Sequence variants of a nanobody against S-adenosylmethionine decarboxylase

Let us begin with an aspartate, a negative charge on a helix beside a largely hydrophobic patch. It belongs to our target, the S-adenosylmethionine decarboxylase proenzyme of Paenibacillus. Every structure and binding effect here is computed rather than measured.

The target sequence: MQYSTYGRHTVVDVWGVDASFLDNVDFLRLIMVNAAVKSSATVLSVIHKKFEPSGCSILVLLSESHLSIHTYPKEGFAAIDGYTCGKRVDPKIAVDYLVDILQPKKIYTKTLIRGSNEIVVLD

Our starting nanobody: EVQLVESGGGLVQPGRSLTLSCAASGSISRLDVMGWYRQAPGKQRELVAAIRYIVTRYADSVKGRFTISRDNAKNSIYLQMNSLRPEDTALYYCARGRLFSSPPDYWGQGTQVTVSS

Structure prediction before any mutation:
């Protein structure tokens, strides 16, 4: 039985990303929107904050929930997560698209199943 | 569909420079992966350089010597090859793909680069 509250939450840490990619808000907004579309999600709104001296956060509101990135250009690091309700849209598809274009040297991924009896961690 | 036409190959002495061009036609997005591959006689085709928007990738053997660039207005990609070596001798192909992690789905016919004294 599929619960109406069912969702997948994929979290990814990327390391070894070129700092210039992680400090480029326009580039990051473009690829975040395209990642959402690649996963067949519906983009409702995009907001961002560029920080001083570097780094940014981008949040993409989806009909299916959200996709986000937070960057640390000096460290070559970004924290990415995608959360989507239901079974139609898989947030891992969006995250894998971002990882492919960002070309990190290392990644760490977990997927959580939410909205059931307990939060289930998948590898 | 997509068509790719390479040009700029030739015979050149070691240590010299050469610029390859690839004119693309058809439906190509700025987020598509465009690349240069090469194949020497008896060897497998190997990636030389790829570009996707602002992201570039290079084979270790060409880093610091070769530069890929893209002109979206002309729908063209370029490979600037400096400090050429005899081992750079190969047939060079322009290619288009959707992802860095996937093989290209469109290829040009190739242009020959020969580096010799």
């Amino acid at each position: 039985m599929q619960y109406s509250t069912y969702g997948r939450h994929t979290v990814v840490d990327v390391w070894g990303v070129d700092a210039s990619f992680l400090d480029n808000v326009d580039f990051l907004r473009l690829i975040m929107v395209n990642a959402a579309v690649k996963s067949s999600a519906t983009v409702l709104s995009v907001i961002h904050k560029k920080f001083e001296p570097s780094g940014c956060s981008i949040l993409v509101l989806l009909s299916e929930s959200h996709l986000s990135i937070h960057t640390y250009p000096k460290e070559g690091f970004a924290a990415i997560d995608g959360y989507t309700c239901g079974k139609r849209v898989d947030p891992k598809i969006a995250v894998d698209y971002l990882v492919d274009i960002l070309q990190p040297k290392k990644i760490y991924t977990k997927t959580l199943i939410r909205g059931s009896n307990e939060i289930v961690v998948l590898d | 569909e997509v068509q790719l036409v390479e040009s700029g190959g030739g015979l050149v002495q070691p240590g010299r420079s050469l610029t390859l061009s690839c004119a693309a036609s058809g439906s190509i997005s700025r987020l598509d992966v465009m690349g240069w591959y090469r194949q020497a006689p008896g060897k497998q085709r190997e990636l030389v350089a790829a570009i996707r928007y602002i992201v570039t990738r290079y084979a270790d053997s060409v880093k610091g010597r070769f530069t890929i660039s893209r002109d979206n207005a002309k729908n063209s990609i370029y490979l600037q090859m400096n400090s050429l070596r005899p081992e750079d001798t190969a047939l060079y192909y322009c290619a288009r793909g959707r992802l860095f992690s996937s093989p290209p789905d469109y290829w040009g016919q190739g242009t020959q680069v020969t580096v010799s004294s």

Numbering runs sequentially along each chain. Each variant is built on, and compared with, the best design so far, which we call the reference.

1. We start in the binder's CDR3 loop, with valine in place of Phe100, which lies against target Asp100, Ile101 and Gln103. The predicted result is a large loss of affinity. No reliable pose emerges, but valine is probably too short to cover that surface.

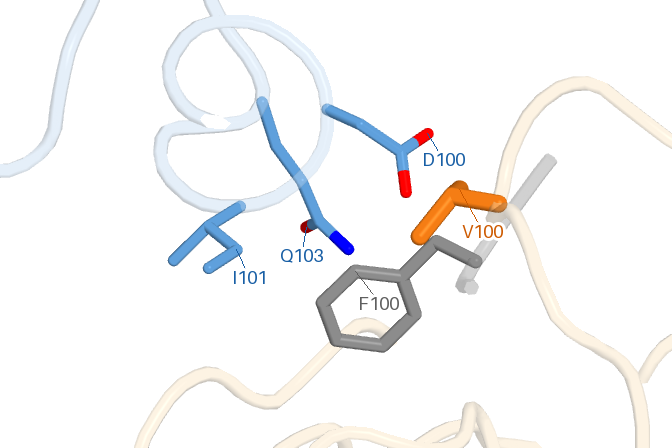
Valine (orange) in place of binder Phe100 (gray), with target Asp100, Ile101 and Gln103 (blue). These views use one predicted model apiece and draw its polar contacts as dashes; the description keeps to bonds found in a majority of the models.

2. Next come phenylalanine in place of Ser29, which has no steady contact, and asparagine in place of Leu99, which touches target Tyr97 and Asp100. This sequence is predicted to bind far more loosely. It has no convincing pose, and this pair alone cannot tell us which mutation is responsible.

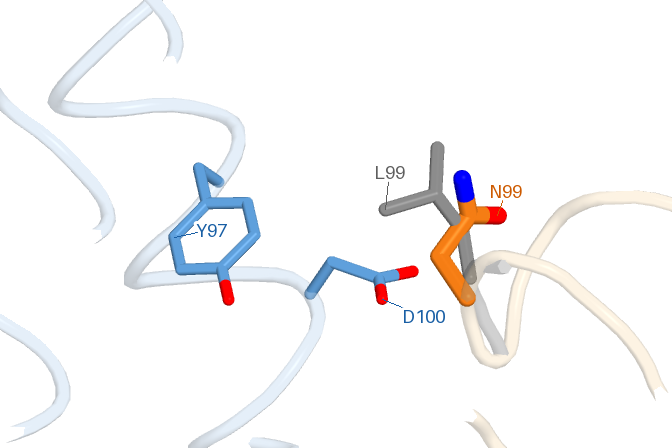
Asparagine in place of binder Leu99, overlaid on the earlier pose, with target Tyr97 and Asp100.

3. Now take asparagine in place of Leu99 alone, beside the same target residues. There is reason to expect much weaker binding, so this mutation suffices for a loss. The pose is again uncertain; this reference may depend on leucine's hydrophobic contact with target Tyr97.

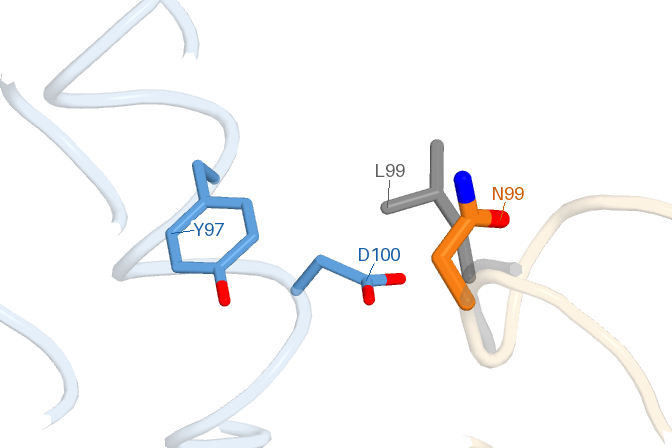
Asparagine in place of binder Leu99, with target Tyr97 and Asp100.

4. Here phenylalanine in place of Ser29 comes with glutamate in place of Arg98. Neither old residue touches the target steadily. The computed verdict is a gain, and both mutations enter the reference. Glu98 forms a salt bridge with target Lys38, binder Leu31 picks up target Ile31, and Phe29 makes no steady contact. Reversing a positive charge near a lysine plausibly helps, though we cannot divide the credit.

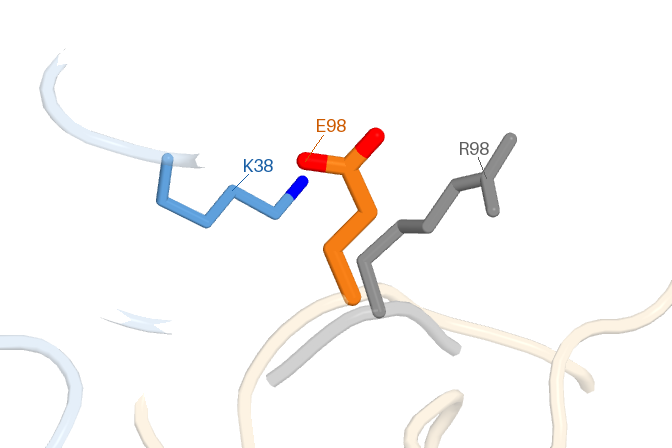
Glutamate in place of binder Arg98, with target Lys38.

5. Consider leucine in place of Arg30, which now touches target Leu30, and glycine in place of Val55, which rests on target Phe21 and Phe27. After these mutations, the modelled binder holds on far more loosely than the reference. Its placement is unresolved. Glycine removes a hydrophobic side chain and may loosen CDR2, but either mutation could contribute.

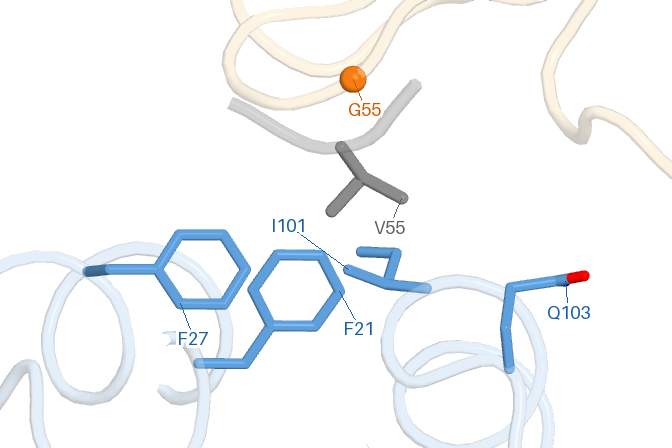
Glycine in place of binder Val55, with target Phe21, Phe27, Ile101 and Gln103.

6. What about isoleucine in place of Arg30, that CDR1 neighbour of target Leu30? Predicted affinity rises, and this becomes the reference. The isoleucine only grazes that leucine, so the contacts do not explain the gain.

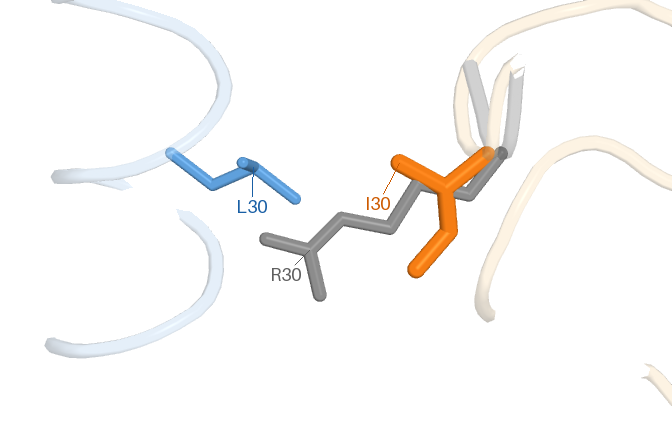
Isoleucine in place of binder Arg30, with target Leu30.

7. We put tyrosine in place of Phe100, the ring against target Asp100, Ile101 and Gln103. The resulting sequence is predicted to bind more loosely. Tyrosine keeps the backbone hydrogen bond to target Asp100 and most of the packing, but loses target Ile101. Perhaps its hydroxyl shifts the ring away.

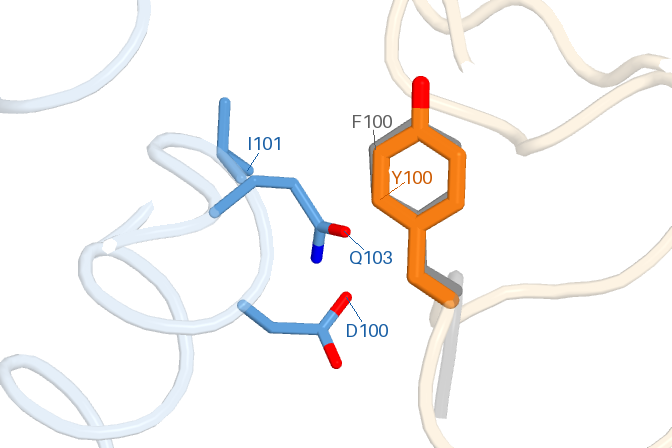
Tyrosine in place of binder Phe100, with target Asp100, Ile101 and Gln103.

8. This variant has isoleucine in place of Thr56, which lacks steady contacts, and asparagine in place of Leu99, still against target Tyr97 and Asp100. We can expect stronger binding, and both are carried forward. Ile56 has no steady contact either, while Asn99 keeps only target Asp100, which hardly explains a gain. The same asparagine is costly in the starting design, so its effect apparently depends on Ile56, the mutations already adopted, or both.

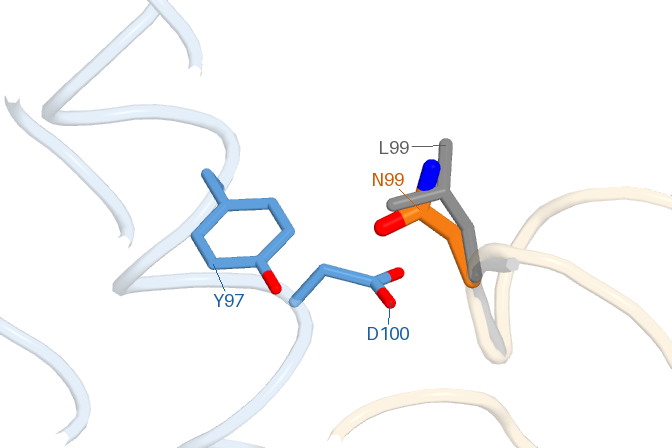
Asparagine in place of binder Leu99, with target Tyr97 and Asp100.

9. Back in CDR1, we have tryptophan in place of Leu31, which touches target Leu30, Ile31, Asn34 and Tyr97. The computed call is a loss. Tryptophan merely brushes the last two. Binder Phe29 loses a contact it has by now acquired with target Asn34, while binder Tyr53 gains target Ile31 and hydrogen bonds to target Asn34 and Tyr97. The bulky ring seems to force a rearrangement that those bonds cannot repay.

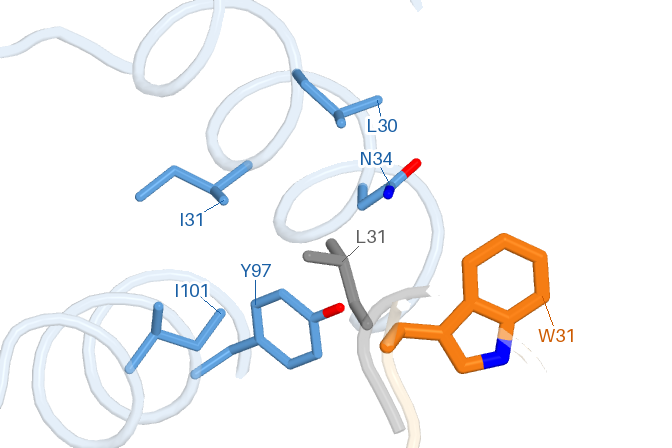
Tryptophan in place of binder Leu31, with target Leu30, Ile31, Asn34 and Tyr97.

10. Moving to CDR2, take threonine in place of Ile54, which sits against target Phe21 and Phe27. Predicted affinity falls steeply. We have no dependable pose, but a smaller side chain bearing a hydroxyl probably suits those two rings poorly.

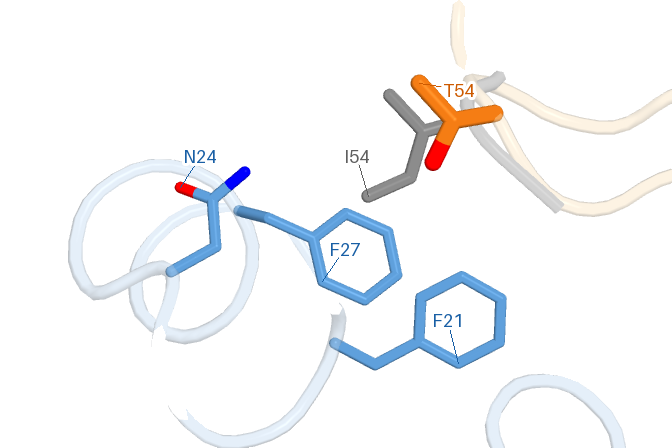
Threonine in place of binder Ile54, with target Phe21, Asn24 and Phe27.

11. Next door is isoleucine in place of Val55, which shares those target phenylalanines. This sequence is modelled as binding more loosely. Isoleucine keeps both contacts and adds target Ile101. Its extra carbon may crowd the site: touching more residues need not mean fitting better.

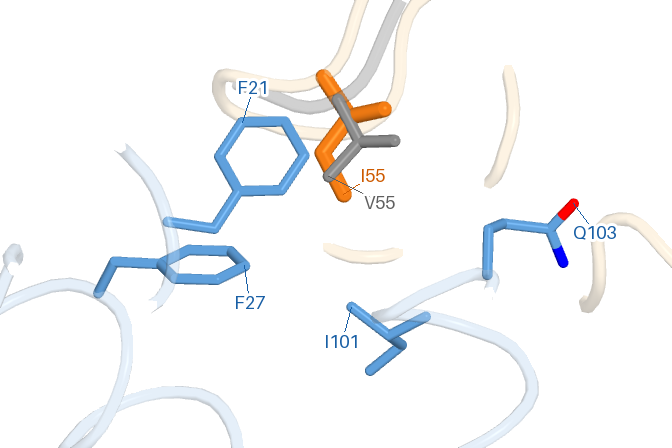
Isoleucine in place of binder Val55, with target Phe21, Phe27, Ile101 and Gln103.

12. We pair leucine in place of Ile54, on target Phe21 and Phe27, with histidine in place of Phe100, now on target Asp100 and Gln103. The expectation is weaker binding. His100 preserves the old contacts, but Leu54 loses target Phe21, and binder Arg57 loses its hydrogen bond to target Gln103. Altered branching, a more polar ring, or both could be responsible.

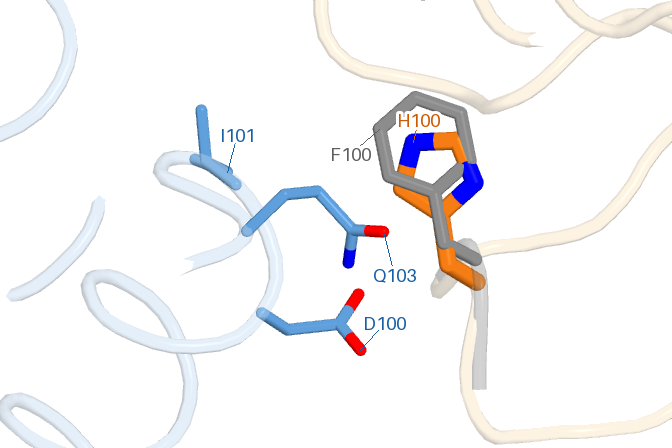
Histidine in place of binder Phe100, with target Asp100, Ile101 and Gln103.

13. Suppose we have tyrosine in place of Val55, facing target Phe21 and Phe27. The computed verdict is a large loss, with no trustworthy pose. Aromatic neighbours do not guarantee room for another ring, and, as with isoleucine, size is the likely problem.

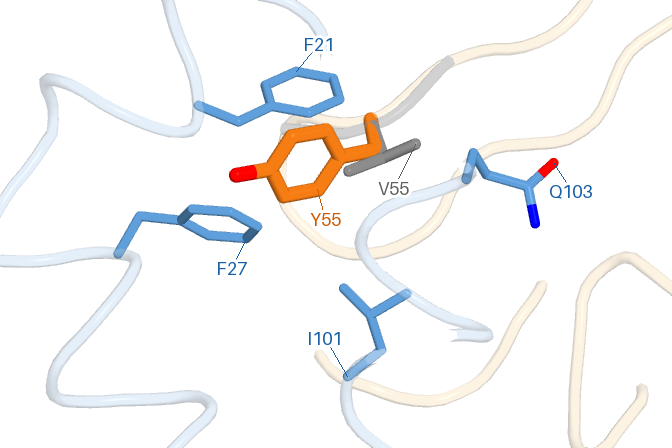
Tyrosine in place of binder Val55, overlaid on the earlier pose, with target Phe21, Phe27, Ile101 and Gln103.

14. Now we have asparagine in place of Phe29, which touches target Asn34, and aspartate in place of Tyr53, which touches target Phe27 and Leu30. After both, the predicted hold is far looser than the reference's. No clear pose remains. A charge against hydrophobic residues is probably costly, although losing Phe29 may matter too.

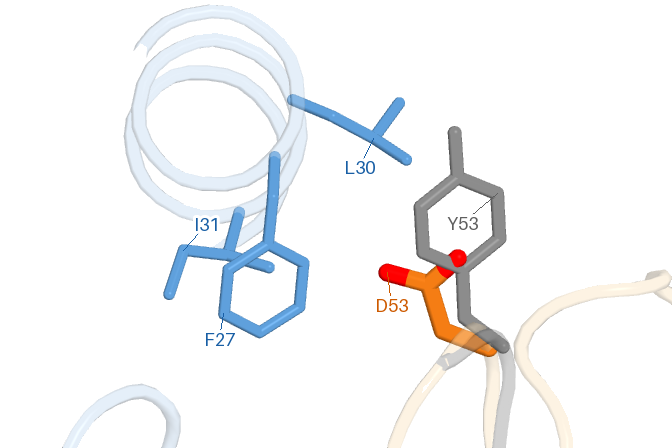
Aspartate in place of binder Tyr53, overlaid on the earlier pose, with target Phe27, Leu30 and Ile31.

15. Take alanine in place of Val55, on the target's phenylalanine pair, with tyrosine in place of Ser101, which hydrogen-bonds to target Asp100 through both backbone and side chain. Predicted affinity drops sharply, and the binder cannot be placed reliably. Alanine may leave a gap, tyrosine may clash, or both.

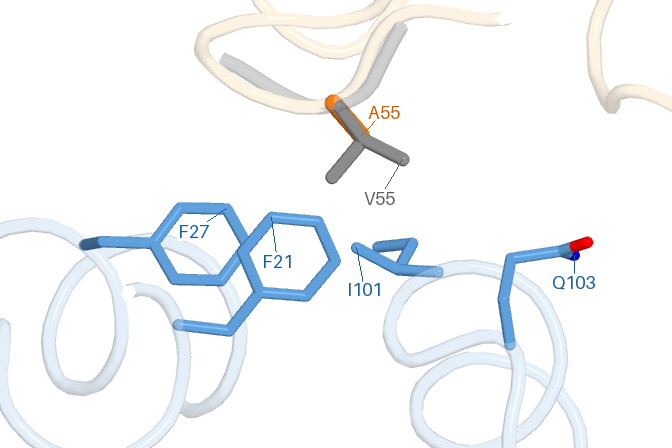
Alanine in place of binder Val55, with target Phe21, Phe27, Ile101 and Gln103.

16. Here is alanine in place of Ser101, that same partner of target Asp100. The sequence is predicted to bind about as tightly, and the reference stays. The backbone hydrogen bond survives while the side-chain bond disappears, suggesting that the hydroxyl adds little.

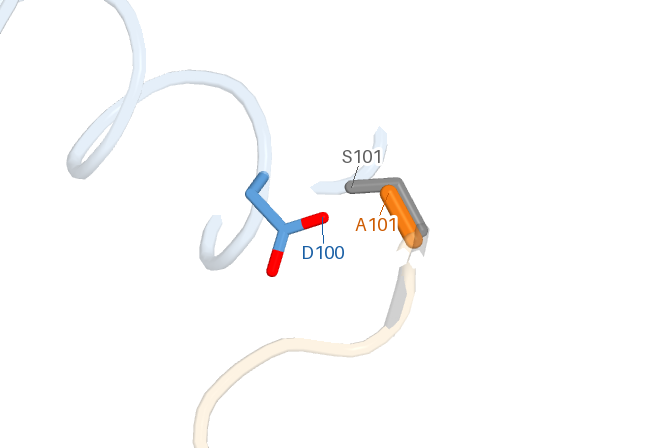
Alanine in place of binder Ser101, with target Asp100.

The best design is therefore variant 8, carrying Phe29, Ile30, Ile56, Glu98 and Asn99. It is predicted to bind far better than the start, with a confidently modelled interface.

Its sequence: EVQLVESGGGLVQPGRSLTLSCAASGSIFILDVMGWYRQAPGKQRELVAAIRYIVIRYADSVKGRFTISRDNAKNSIYLQMNSLRPEDTALYYCARGENFSSPPDYWGQGTQVTVSS

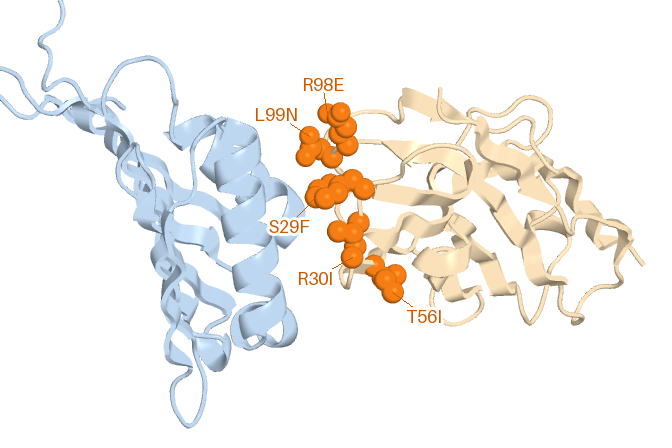
The final complex, with the target pale blue, the binder pale orange and side chains that differ from the start as orange spheres.

So what does this target want? The predictions favor closely fitted hydrophobic side chains in CDR2: binder Ile54 and Val55 on target Phe21 and Phe27, with binder Tyr53 on target Phe27 and Leu30. They prefer leucine to tryptophan at binder position 31, and phenylalanine to valine or tyrosine at 100. Target Asp100, our opening aspartate, takes a salt bridge from binder Arg52 and backbone hydrogen bonds from binder positions 100 and 101, the latter accepting serine or alanine. Binder Arg57 adds a hydrogen bond to target Gln103.

The adopted mutations offer less certain lessons. Isoleucine is favored over arginine at binder position 30 for no evident reason, the others arrive in pairs, and the Glu98 salt bridge is not among the final contacts. The predictions are clearer about what to avoid in the binder: extra bulk at 31 or 55, and a small polar residue at 54. Shrinking 55 or putting a negative charge at 53 also looks unfavorable, though that evidence comes only from paired mutations.